The target is a ClpS core domain-containing adaptor protein from a flowering plant, and the sequence shown may be just one domain of it.

Target sequence: MHSSPPRNLQYQDRRKSQKRKSKKMAPPYRVILHNDNFNKREYVVQVLMKVIPGMTVDNAVNIMQEAHINGLAVVIVCAQADAEQHCMQLRGNGLLSSVEPDGGGC

The site is a helical surface where the hydrophobic V45, M49, V57, V61, M64 and I69 lie among the charged R41, E42, D58 and E66 and the polar Q46, N62 and Q65. The binder is a 79-residue, three-helix minibinder that meets it with its first two helices.

Starting binder sequence: QNRRRSRRERRRRFYRMAFIILILLQRLAEENPDAAPAAERVRSILDRADSEDGPTEEEVEELFQIAASMIMEFLRRHA

Structure prediction before any mutation:
Amino acid sequence: MHSSPPRNLQYQDRRKSQKRKSKKMAPPYRVILHNDNFNKREYVVQVLMKVIPGMTVDNAVNIMQEAHINGLAVVIVCAQADAEQHCMQLRGNGLLSSVEPDGGGC
Amino acid sequence: QNRRRSRRERRRRFYRMAFIILILLQRLAEENPDAAPAAERVRSILDRADSEDGPTEEEVEELFQIAASMIMEFLRRHA
């Protein structure tokens, strides 16, 4: 009679905790809209609504107003690849945009 | 102090409403050019408010009338 000890099946739980650790190494990034004096403010709103998924007119107007009043505004916080894509799309439409880590990632 | 904060709040609300209305009219004008004159009027009100000390009461009233007309047209089309 050759049967393996049942303890071998109990080690499967450790593989799932390594999955969660790899997620912590991709910190969120924020997309910044900077104030500009070349584009009409309604065009800025239209671009935000076109480029940013789930962007409402109310949020887009608020972001545009914040950039106008304060010099810059946060558009969205997301993973680095998405943030870079959004920034590239905003800049491709003539807006002033940048990407930076969202808080203590450095 | 209180008057300055209240004026700032009214001005912020005016700009918020005006830009929302302008965006919606510009989107309507893409499908229906009859909306373009209203969009141009809202744009003109915004331009004047920027170069002056905010909107006049008449301009705020006109903005409300433009918004009401837009809503009535939307409801008529979906009735």
């Amino acid at each position: 009679m050759h049967s393996s000890p049942p303890r071998n099946l109990q080690y499967q739980d450790r593989r799932k905790s390594q999955k969660r650790k790899s997620k912590k190494m991709a910190p969120p990034y924020r997309v910044i809209l900077h104030n500009d004096n070349f584009n009409k403010r309604e065009y800025v709103v239209q671009v935000l609504m076109k480029v940013i998924p789930g962007m409402t007119v109310d949020n887009a107007v608020n972001i545009m107003q914040e950039a106008h009043i304060n010099g810059l505004a946060v558009v969205i916080v997301c993973a680095q690849a998405d943030a870079e894509q959004h920034c590239m799309q905003l800049r491709g439409n003539g807006l002033l945009s940048s990407v930076e880590p969202d808080g203590g990632g450095c | 102090q209180n008057r300055r904060r209240s004026r700032r709040e009214r001005r912020r609300r005016f700009y918020r409403m005006a830009f929302i209305i302008l965006i919606l009219l510009q989107r309507l004008a893409e499908e229906n050019p009859d909306a373009a004159p209203a969009a141009e009027r809202v744009r003109s009100i915004l331009d004047r408010a920027d170069s002056e000390d905010g909107p006049t009461e008449e301009e705020v009233e006109e903005l409300f009338q433009i918004a009401a007309s837009m809503i009535m047209e939307f409801l008529r089309r979906h009735a």

All structures and changes in binding described here are computed, and none is confirmed by measurement. Each trial makes one change to the parent sequence, meaning the best design so far, and is compared with it.

Problem: Binder Y15, in helix 1, grazes target R41 and Q65. Does Y15->E compromise binding relative to the parent sequence?

Solution: Yes, predicted binding weakens. The glutamate forms a salt bridge with R41, but this apparently fails to make up for losing the tyrosine.

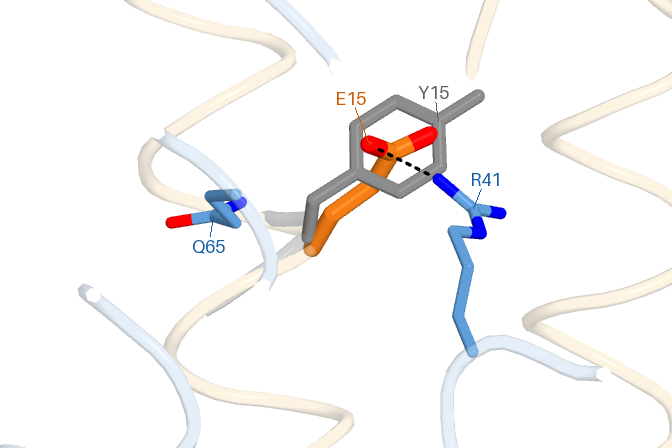
Y15->E beside target R41 and Q65, with the old side chain in gray, the new one in orange and target residues in blue. In every panel, a dashed line is a polar contact in that particular model; the discussion ignores those that don't recur across predictions.

Problem: Binder R16, in helix 1, forms a salt bridge with target D58 and a hydrogen bond with N62. Suppose we introduce R16->S. What happens to binding?

Solution: Predicted binding decreases. Serine only brushes target V61 and Q65, and binder I20 loses its packing against V57. A short, neutral side chain probably cannot replace arginine's reach and charge.

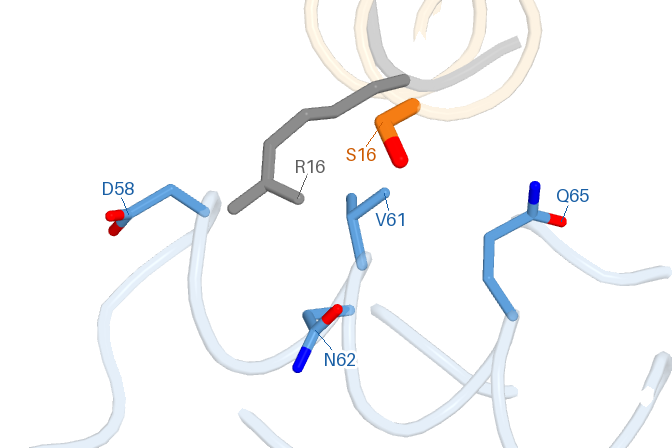
R16->S with target D58, V61, N62 and Q65.

Problem: Binder S44, in helix 2, has no lasting contact with the target. With S44->A, would the complex be more or less stable?

Solution: About equally stable in the model. Alanine makes no steady contact either, and the parent sequence is kept.

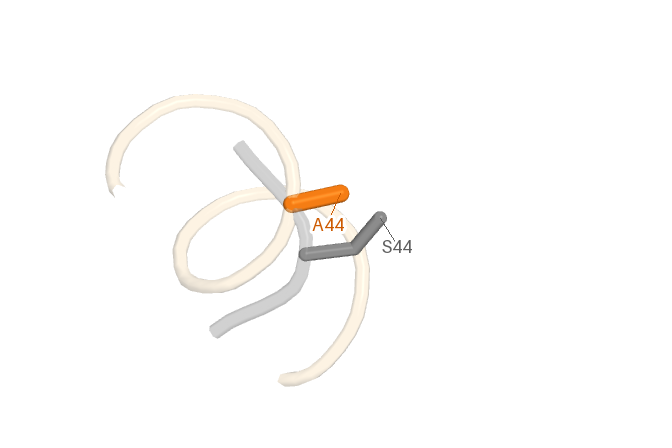
S44->A, with no target residue near enough to draw.

Problem: Binder R12, in helix 1, lightly touches target Q65, E66 and I69. Does R12->P compromise binding?

Solution: Yes, severely, according to the prediction. Proline keeps none of those contacts. It also lacks the backbone NH used in helical hydrogen bonding, so it may distort the main binding helix.

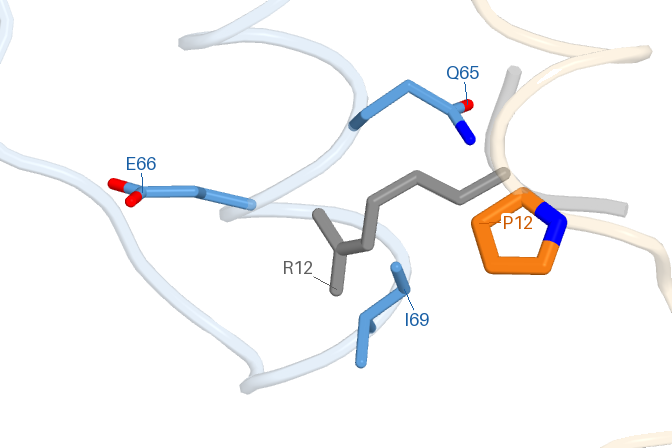
R12->P with target Q65, E66 and I69.

Problem: Binder Q26, in helix 1, hydrogen-bonds to target Q46. What happens to binding if we introduce Q26->E?

Solution: Predicted binding falls sharply, and the model cannot place the binder reliably. Any explanation is therefore tentative, but glutamate gives up the amide's hydrogen-bond donor and brings negative charge near target E42.

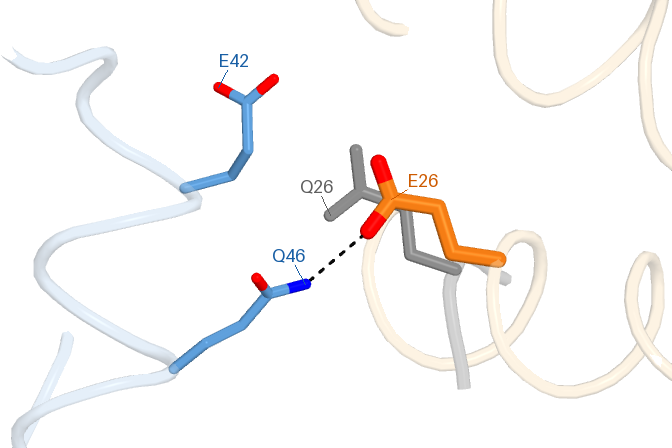
Q26->E with target E42 and Q46.

Problem: Binder D50, in helix 2, forms a salt bridge with target R41. Would D50->N make the complex more or less stable?

Solution: Much less stable by prediction, with no dependable binding arrangement. Asparagine is similar in size but neutral, which suggests that the charge pairing with R41 matters.

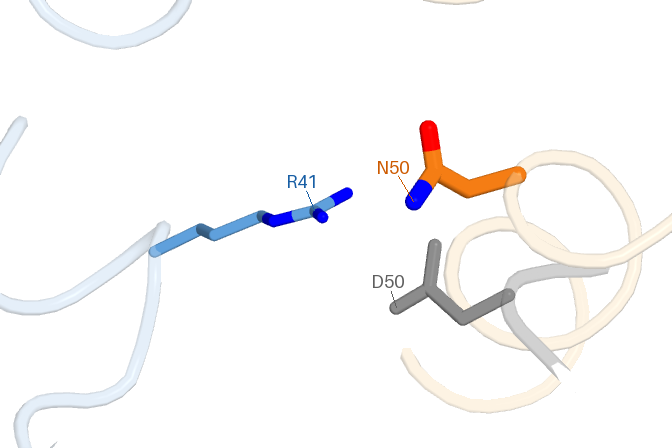
D50->N with target R41.

Problem: Binder R12 sits in loose contact with target Q65, E66 and I69. Does R12->Y compromise binding?

Solution: No, it is a predicted improvement. Tyrosine packs against Q65 and I69, hydrogen-bonds to N62 and E66, and makes a backbone hydrogen bond with Q65, as binder R16 now does too. A broad ring probably settles on this patch better than a flexible arginine. The change joins the parent sequence.

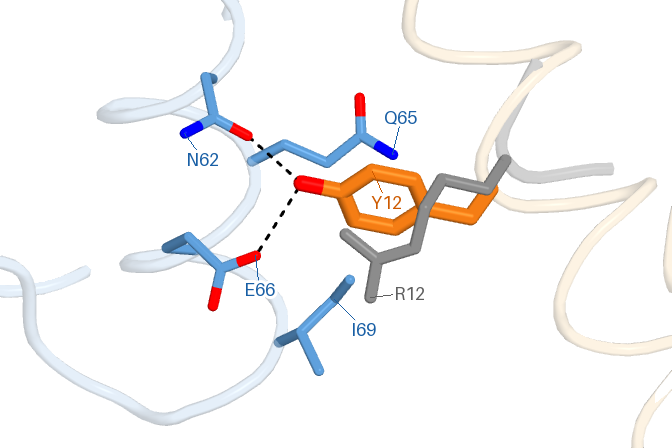
R12->Y with target N62, Q65, E66 and I69.

Problem: Binder Y15 still skims target R41 and Q65. Suppose we introduce Y15->H. What happens to binding?

Solution: Predicted binding drops steeply. Histidine grazes only Q65, and binder R16 loses its backbone hydrogen bond with that residue. Both replacements at 15 are smaller and more polar, so tyrosine's bulk may help, though its light contacts do not explain so large a loss.

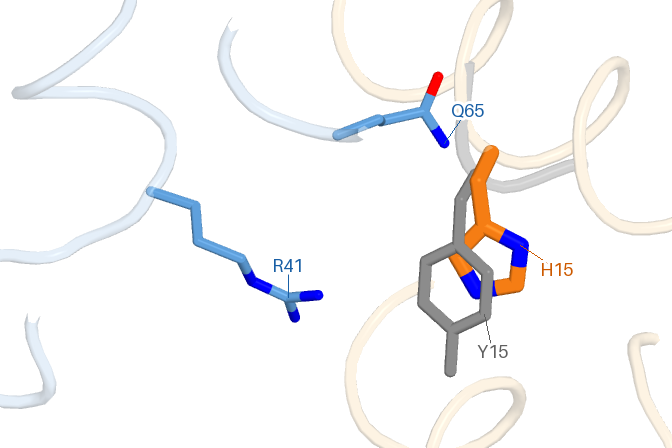
Y15->H with target R41 and Q65.

Problem: Binder I23, in helix 1, packs against target E42, V45, Q46 and V57. If I23->V goes in, is the complex more or less stable?

Solution: More stable in the model. Valine keeps the contacts with E42, V45 and V57 but no longer reaches Q46, while binder R43 comes close to the like-charged target R41. One carbon fewer may let the helix sit more comfortably in a tight spot. The change is carried forward.

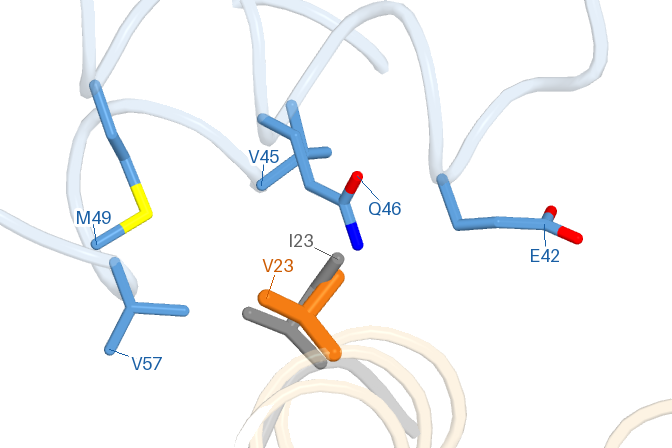
I23->V with target E42, V45, Q46, M49 and V57.

Problem: Binder I20, in helix 1, rests against target V57 and V61. Does I20->R compromise binding?

Solution: Yes, the predicted loss is large. Arginine leaves the valines to pack against target D58 and form a salt bridge with it. The binder shifts, and its Y12 loses the hydrogen bond to N62. The new charge pair seems a poor trade for hydrophobic packing.

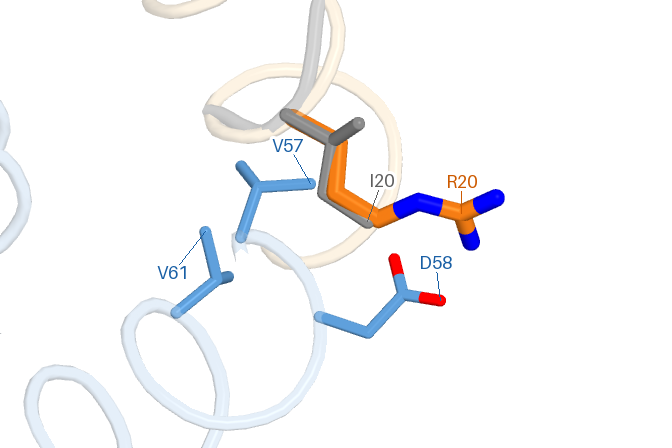
I20->R with target V57, D58 and V61.

Problem: Binder R43, in helix 2, forms a salt bridge with target E42 and lies near the positive R41. What happens to binding with R43->K?

Solution: Predicted binding decreases. Lysine keeps the salt bridge and avoids R41, and binder I20 gains contact with target D58, so the contacts do not explain the loss. Arginine's broader charged group may simply pair better with E42.

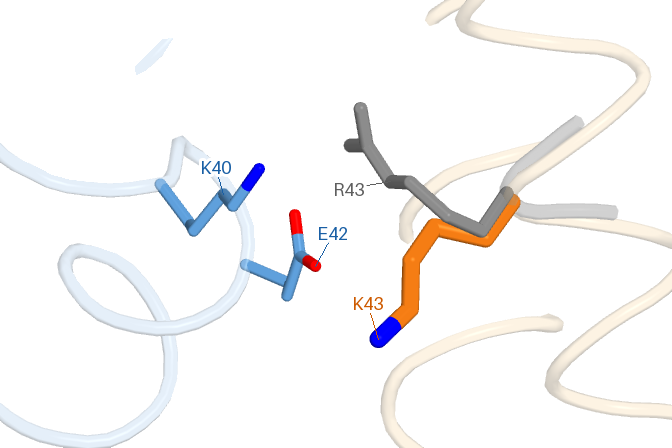
R43->K with target K40 and E42.

Problem: Binder M72, in helix 3, makes no steady target contact. Would M72->A leave the complex more or less stable?

Solution: Its computed stability is about the same. Alanine also stays clear of the target, and the parent sequence keeps methionine.

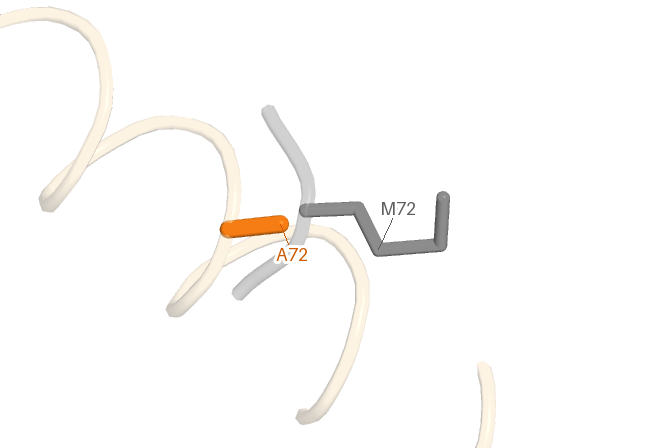
M72->A, with no target residue close enough to show.

Problem: Binder N32 lies in a loop, without persistent contact with the target. Does N32->D compromise binding?

Solution: No, it roughly matches the parent sequence in the prediction and is not adopted. Aspartate finds no partner on the target, and an added contact between binder I20 and target D58 brings no evident benefit.

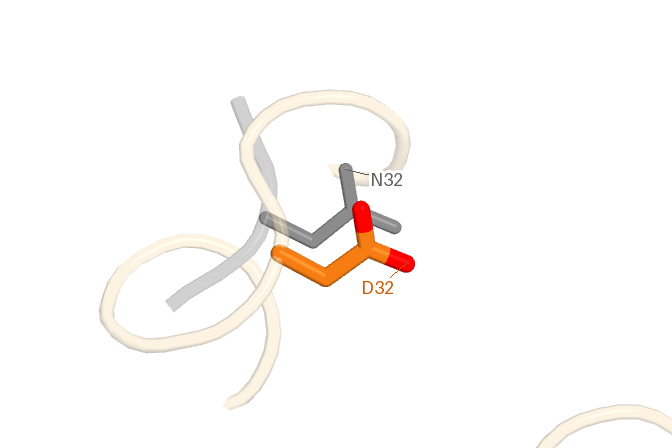
N32->D, with no target residue within drawing range.

Problem: Binder Y12 packs against target Q65 and I69, hydrogen-bonds to N62 and E66, and has a backbone hydrogen bond with Q65. Suppose we introduce Y12->F. What happens to binding?

Solution: Predicted binding stays about level. Phenylalanine loses the bonds to N62 and E66 but keeps the packing and the backbone bond. This suggests that the ring, more than the hydroxyl, accounts for the earlier gain. The parent sequence retains tyrosine.

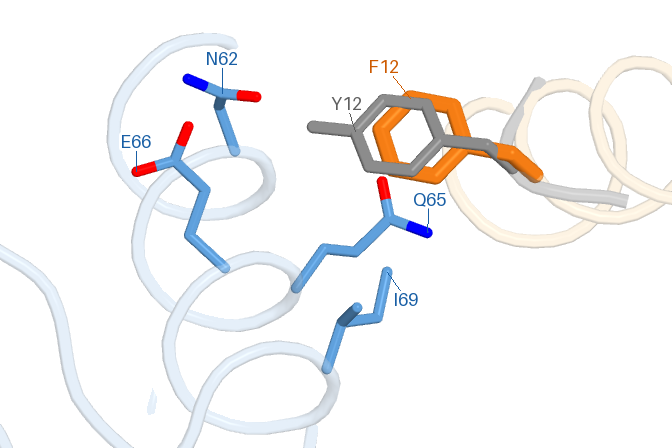
Y12->F with target N62, Q65, E66 and I69.

Problem: Binder R43 pairs with target E42, close to R41. With R43->F, would the complex be more or less stable?

Solution: Far less stable by prediction, and the binder's placement becomes uncertain. Phenylalanine cannot form the salt bridge, and a nonpolar ring probably suits these charged surroundings poorly.

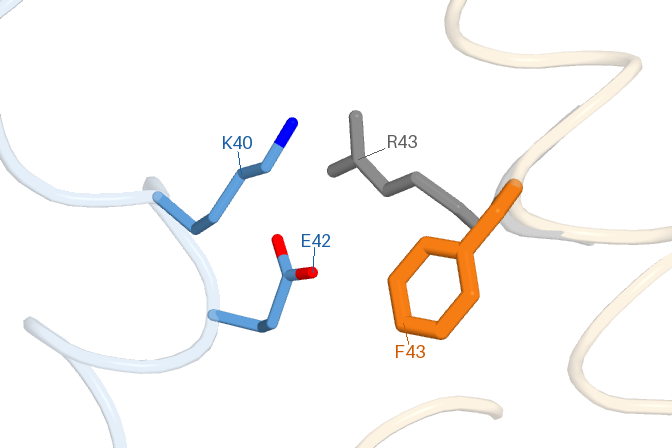
R43->F laid onto the parent sequence's pose, with target K40 and E42.

Problem: Binder V23 nestles against target E42, V45 and V57. Does V23->M compromise binding?

Solution: Yes, predicted binding is far weaker, and no trustworthy pose emerges. With valine ahead of both isoleucine and methionine, the likeliest reading is that this spot has little room for a longer side chain.

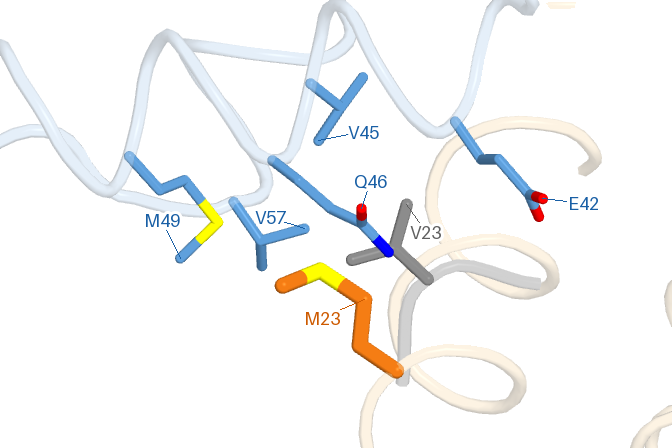
V23->M with target E42, V45, Q46, M49 and V57.

Problem: Binder V60, in helix 3, has no sustained contact with the target. What happens to binding if we introduce V60->A?

Solution: Predicted binding hardly moves, and the change is not kept. Alanine likewise stays off the target, and binder R43 gains packing against target E42 to no clear effect.

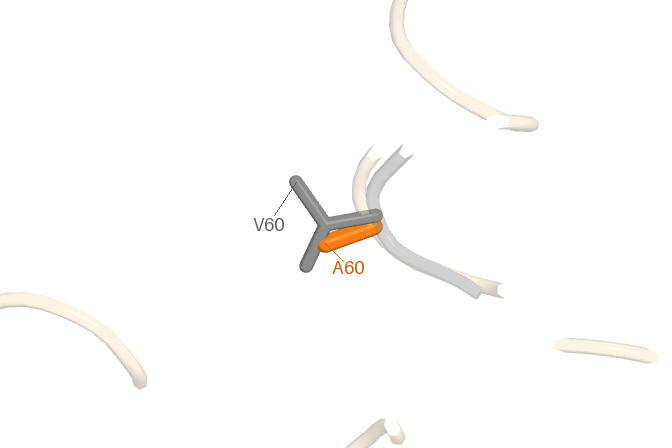
V60->A, with no target residue near enough to appear.

The best design overall carries R12->Y/I23->V. Its predicted binding is far better than that of the starting binder, and its interface is modelled with confidence.

Final binder sequence: QNRRRSRRERRYRFYRMAFIILVLLQRLAEENPDAAPAAERVRSILDRADSEDGPTEEEVEELFQIAASMIMEFLRRHA

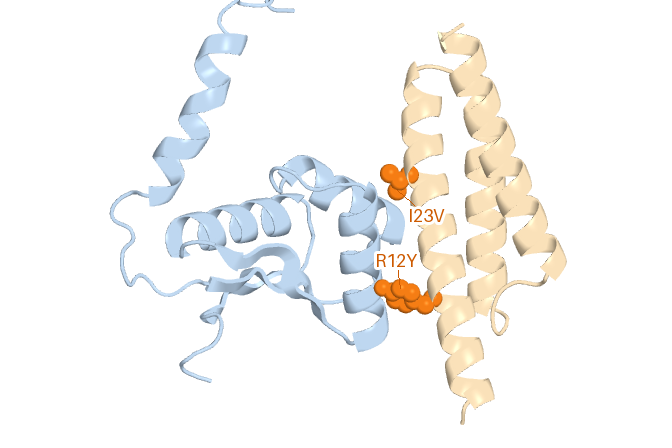
The final complex, with the target in pale blue, the binder in pale orange and the side chains that differ from the start as orange spheres.

Against this target, the predictions favor a helix with well-fitted hydrophobic side chains. Binder position 12 wants an aromatic ring against target Q65 and I69, with tyrosine and phenylalanine doing about equally well. Position 20 suits isoleucine against V57 and V61, and position 23 suits a compact valine against E42, V45 and V57. Binder F19 packs against target R41, E42, V61 and M64, and L22 against E42, though neither is varied here. Tyrosine is preferred at 15 despite its light contact.

Around that packing, the predictions favor specific polar pairs: binder R16 with target D58, Q26 with Q46, R43 with E42, and D50 with R41. Even close substitutes fare worse, including glutamate at 26, lysine at 43 and asparagine at 50.

They argue against proline in the binding helix, a long side chain at 23, a short one at 16, an aromatic ring at 43, and trading Y15 or I20 for a new salt bridge. The changes tried away from the interface, at binder positions 32, 44, 60 and 72, leave predicted binding about where it is.